# A minibinder against archaeal ribosomal protein eL30

The surface we are going to look at belongs to eL30, a protein of the large ribosomal subunit in Archaea. The patch covered by the binder was mostly loops, bordered by pieces of helix and strand, and it mixed hydrophobic side chains with polar groups and exposed backbone.

Here is the target: MNINKAIRVAIDTGKVYMGSEETLNALINRKIKLAIVADNCLADKKADLKKFANLNKIHIFEFKGTSMELGAICGRPHVVAMLGIVESGDSDIFELGRRKE

And here is the starting binder, 86 residues long: MEKLLEKLLKEFIKKYAEAVKASVEAGQVDDLKAFFQGFLKKQLKDKLNKEVEKKIDDEVKKRQKEFKKMQKEGKLMDFVEKQINS

Every structure and outcome here came from computation, and none was confirmed by experiment. Each mutant was made from the best design up to that point, which I will call the template.

## Binder helices 2 and 3

We begin with S23T, in helix 2. I cannot tell you what the serine touched, because the starting binder could not be placed reliably on the target. The predicted consequence of S23T was weakened binding. The mutant's placement was uncertain too, so no contacts explained the result, and serine stayed.

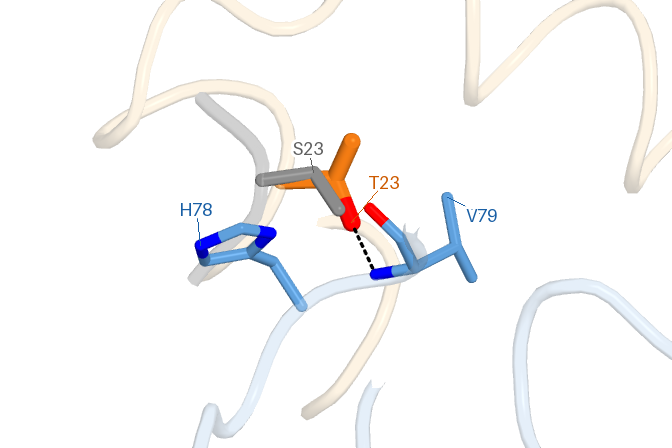
Binder change S23T near target H78 and V79, with the old side chain gray, the new one orange and target residues blue. These views use one predicted model apiece and draw its polar contacts as dashes; some don't hold up in repeat predictions, and the text doesn't count them.

K33M replaced a lysine in helix 3, likewise without known contacts. The complex with this mutant was predicted to be far tighter than with the template. The binder now took a defined position, although M33 only grazed target L42. So light a contact hardly explained the gain; removing the charge or stabilizing the binder's own fold may have mattered. This mutant became the template.

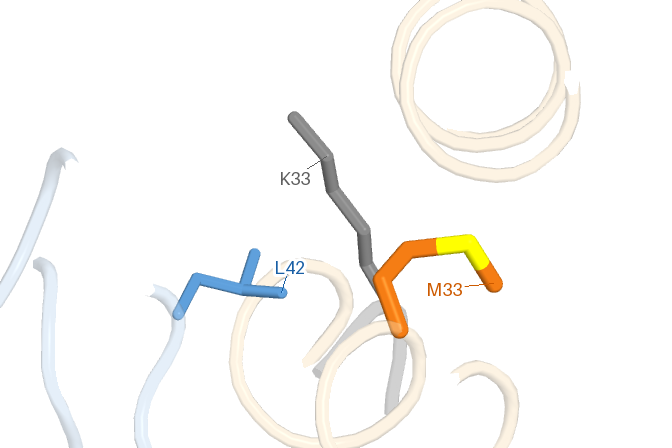
Binder change K33M beside target L42.

M33V then exchanged that methionine, at the edge of target L42, for a short, branched side chain. The binder ended up binding worse in the prediction. V33 rested against L42, binder Q28 met target H78, and binder K68 formed a salt bridge with target E21, but binder A34 left target N40. Perhaps valine, a poorer helix former, shifted helix 3. Methionine was kept.

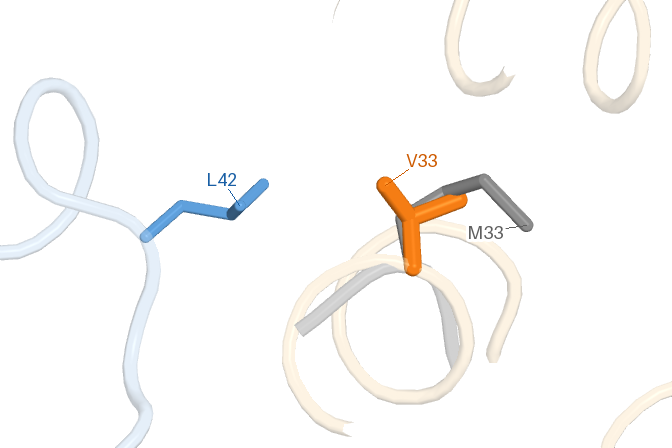
Binder change M33V beside target L42.

Further along helix 3, F35E put a carboxylate where phenylalanine had lain against target M68 and V79. With F35E in place, the binder was predicted to outperform the template. E35 kept those contacts and hydrogen-bonded to target N40, T66 and S67, and to the backbone of S67 and M68. Nearby, binder Q28 reached target H78 and the backbone of binder D31 bonded to target S67, while binder A19 and A34 lost target M68 and C41, respectively. Glutamate probably satisfied polar groups that a phenyl ring could not. F35E was carried forward.

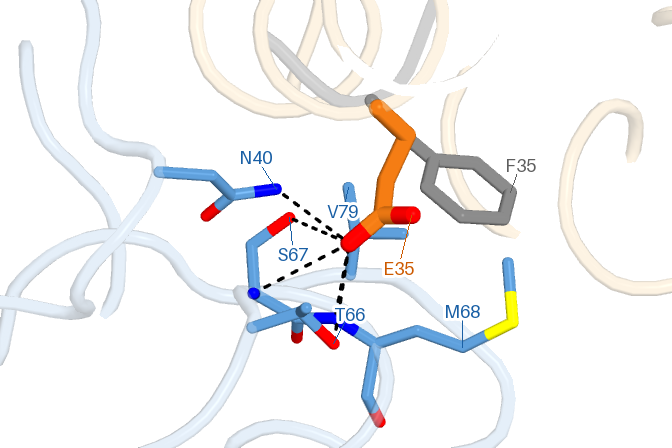
Binder change F35E among target N40, T66, S67, M68 and V79.

## Helix 4 and the face around target V79 and N40

R63Q removed a charge in helix 4, where the arginine had no lasting contact with the target. The computed result was essentially unaltered binding. Glutamine found no partner either, suggesting that this position lay outside the interface. The template stood.

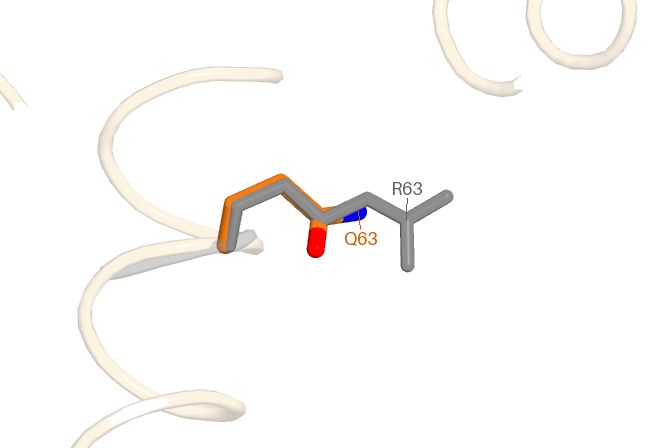
Binder change R63Q, with no target residue close enough to draw.

D31I, in helix 3, replaced an aspartate nestled against target G19, V79, V80 and A81. It had hydrogen-bonded to target S20 and the backbone of S20 and A81, and through its own backbone to target S67. According to the prediction, this mutant bound far worse than the template. It no longer had a dependable position, plausibly because an isoleucine side chain cannot accept hydrogen bonds. Aspartate stayed.

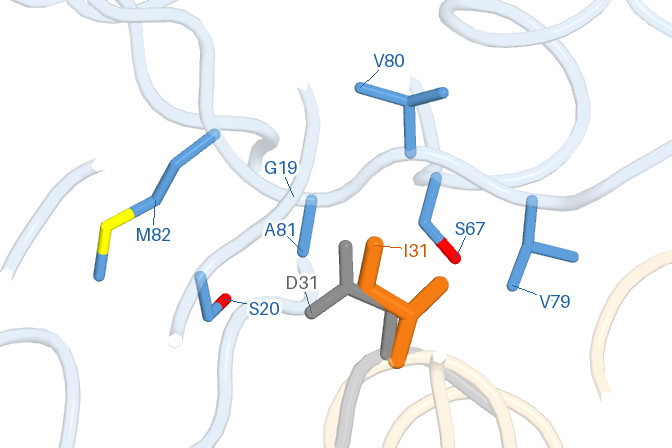
Binder change D31I laid onto the template's pose, among target G19, S20, S67, V79, V80, A81 and M82.

D31H put a polar ring into that same network. The predicted consequence was greatly weakened binding, and again the binder's placement became uncertain. Polarity alone was apparently insufficient: both substitutions suggested a site suited to a small, negatively charged acceptor. D31 was retained.

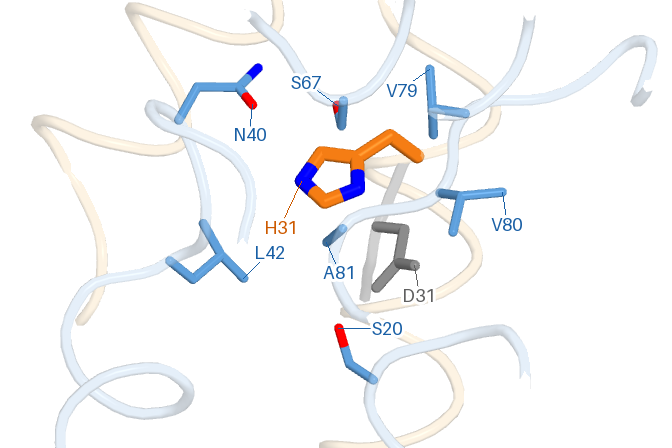
Binder change D31H among target S20, N40, L42, S67, V79, V80 and A81.

G38H added a side chain to helix 3, where glycine had made no regular contact with the target. The modelled complex was likely tighter than with the template. H38 lay against target N40 and T66, while binder Q28 lost target H78 and binder E35 gave up its hydrogen bond to T66. Covering more surface may have outweighed those losses, and replacing glycine may have steadied the helix. G38H joined the template.

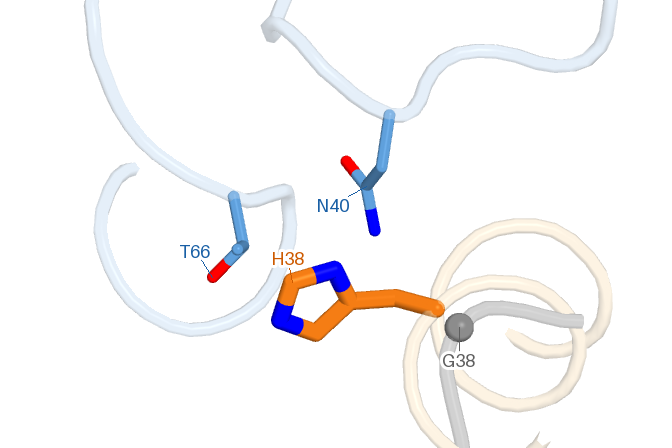
Binder change G38H beside target N40 and T66.

Back in helix 2, S23V replaced a serine that now hydrogen-bonded to the backbone of target V79. Here the binder ended up with far worse predicted binding. Valine pressed against target H78 and V79 without that bond. Binder Q28 moved from target E22 to G19 and the backbone of S20 and E21, and binder E35 lost its bond to the backbone of target S67. The missing hydroxyl probably mattered. But recall that threonine, which keeps a hydroxyl, also fared worse in the starting binder, so branching may have been unwelcome too. Serine remained.

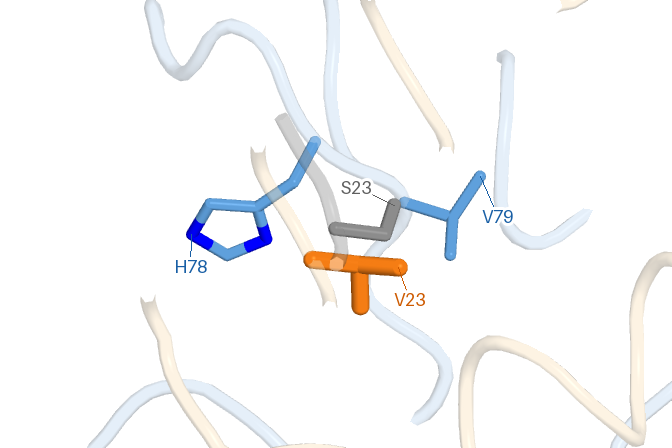
Binder change S23V beside target H78 and V79.

## The rim at target K45

K68L, in helix 4, removed a lysine that sat near the like charge of target K45. With leucine in place, the binder roughly matched the template in predicted binding. L68 made no persistent target contact. Any repulsion had presumably been mild, as is common between flexible side chains in water, and the change was not kept.

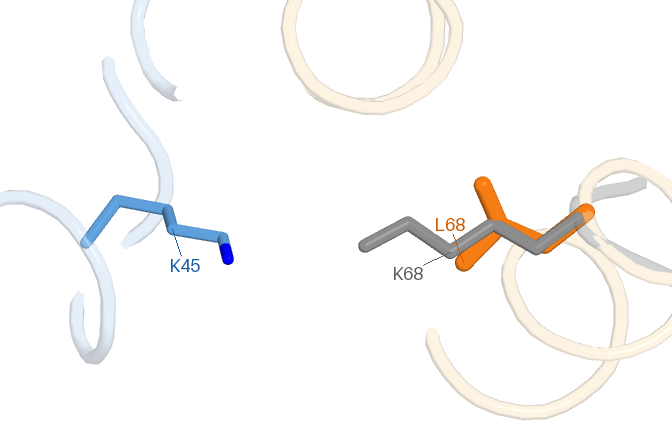
Binder change K68L near target K45.

A turn away, Q64N shortened a glutamine that brushed target L42 and K45. Computed binding was about the same. N64 still skimmed L42 but no longer reached K45, a contact that seemed to have been worth little. The template was unchanged.

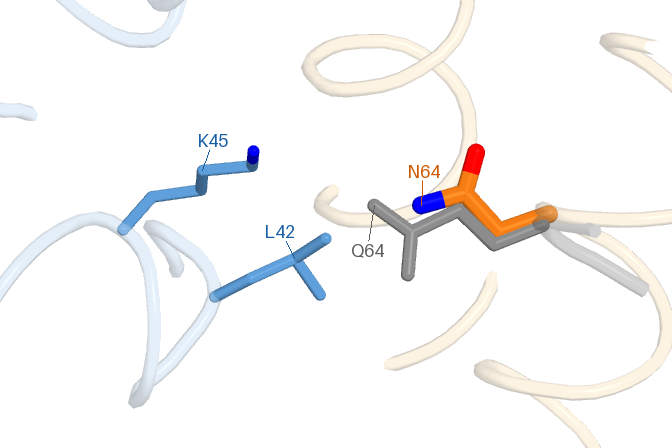
Binder change Q64N near target L42 and K45.

Q64K gave that same lightly engaged position a positive charge. According to the prediction, it bound much as the template did. K64 formed a salt bridge with target D44 but also approached target K45, so attraction and repulsion may have cancelled, or the position may simply have mattered little. Glutamine stayed.

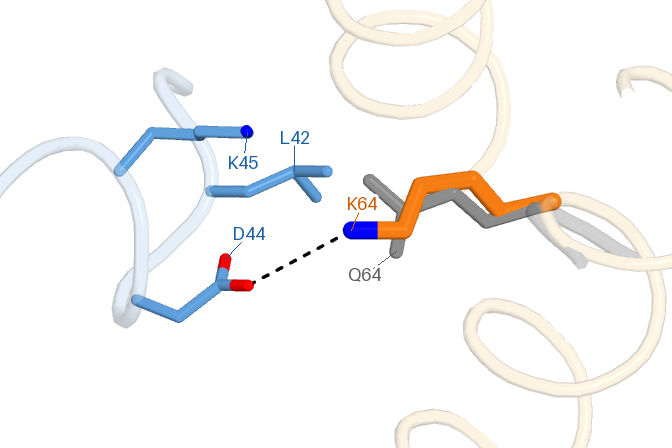
Binder change Q64K near target L42, D44 and K45.

## Across target V79, M68 and N40

L32P, in helix 3, replaced a leucine in glancing contact with target V79. The predicted consequence was weakened binding. Proline touched V79 just as lightly, and binder V60 gained contact with target L42, but binder Q28 lost its bond to target E22 and binder H38 came away from target N40. Proline restricts the backbone and lacks an amide hydrogen, so it may have distorted the helix beside binder D31. Leucine was kept.

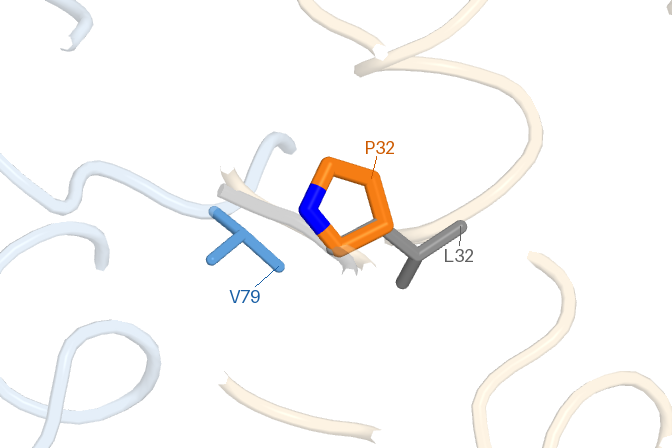
Binder change L32P beside target V79.

Y16Q changed a loop tyrosine that leaned on target M68. The modelled complex was likely about as tight as with the template. Q16 also lay against M68, joined by binder A19, while binder E35 lost its bond to the backbone of target S67. An aromatic ring appeared dispensable here, but without a gain the template stood.

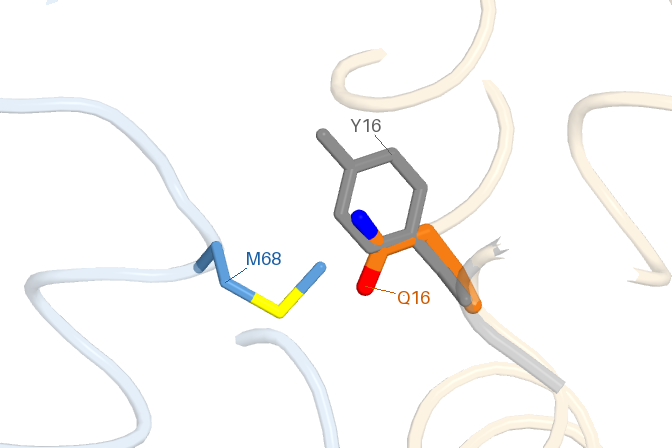
Binder change Y16Q beside target M68.

H38Y enlarged the helix 3 ring that covered target N40 and T66. The binder ended up with about the same predicted binding as before. Tyrosine covered the same residues, suggesting that filling this spot mattered more than histidine's particular chemistry. Histidine stayed.

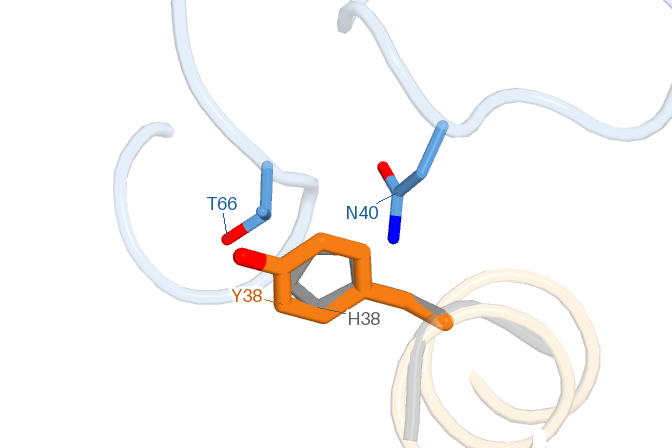
Binder change H38Y beside target N40 and T66.

E35R reversed the charge of the helix 3 glutamate that rested on target M68 and hydrogen-bonded to target N40, S67 and the backbone of S67 and M68. With arginine in place, the binder was predicted to fall far short of the template. It could no longer be positioned reliably. Arginine is long and donates hydrogen bonds, whereas this site seemed to reward an acceptor and merely tolerate neutral phenylalanine. Glutamate remained.

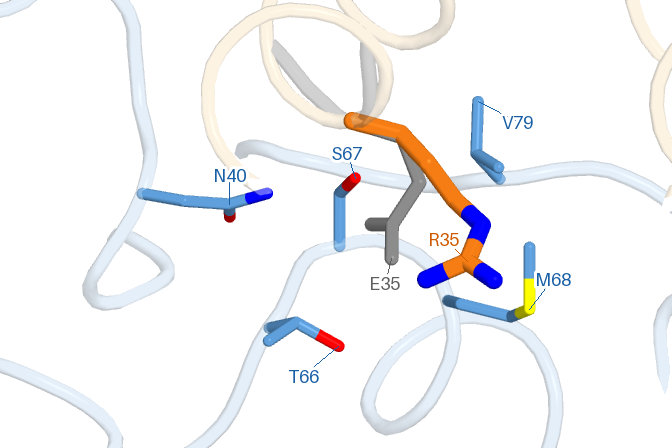
Binder change E35R laid onto the template's pose, among target N40, T66, S67, M68 and V79.

## The interface as a whole

The best design was K33M+F35E+G38H, which had a confidently modelled interface and was predicted to bind far better than the start.

Here is its sequence: MEKLLEKLLKEFIKKYAEAVKASVEAGQVDDLMAEFQHFLKKQLKDKLNKEVEKKIDDEVKKRQKEFKKMQKEGKLMDFVEKQINS

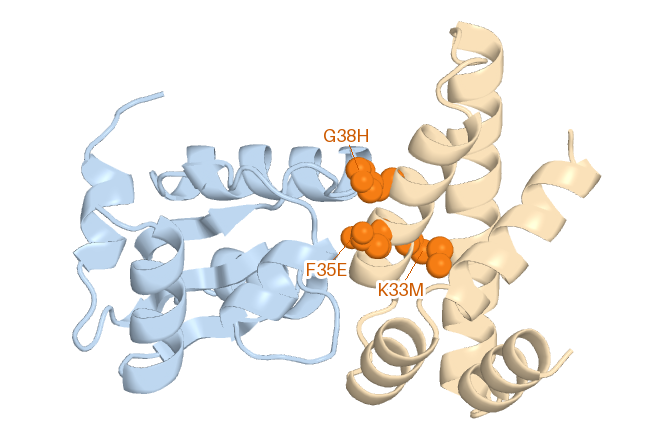
The whole final complex, with the target pale blue, the binder pale orange and the side chains changed by K33M+F35E+G38H as orange spheres.

So what does eL30 want from a binder? The predictions favored a helix presenting carboxylates to the target's backbone and polar side chains: aspartate at binder position 31, facing target S20 and A81, and glutamate at 35, facing target N40, S67 and M68. They also favored a small serine at 23, bonded to the backbone of target V79, and a histidine or tyrosine ring at 38, over target N40 and T66. Methionine at 33 was preferred to lysine or valine, for reasons the contacts left open.

Binder positions 16, 63, 64 and 68 tolerated the changes tried, and adjusting charge near target K45 brought no predicted gain. What the predictions disfavored was a branched side chain at 23 or 33, proline at 32, isoleucine or histidine in place of aspartate at 31, and positively charged arginine at 35.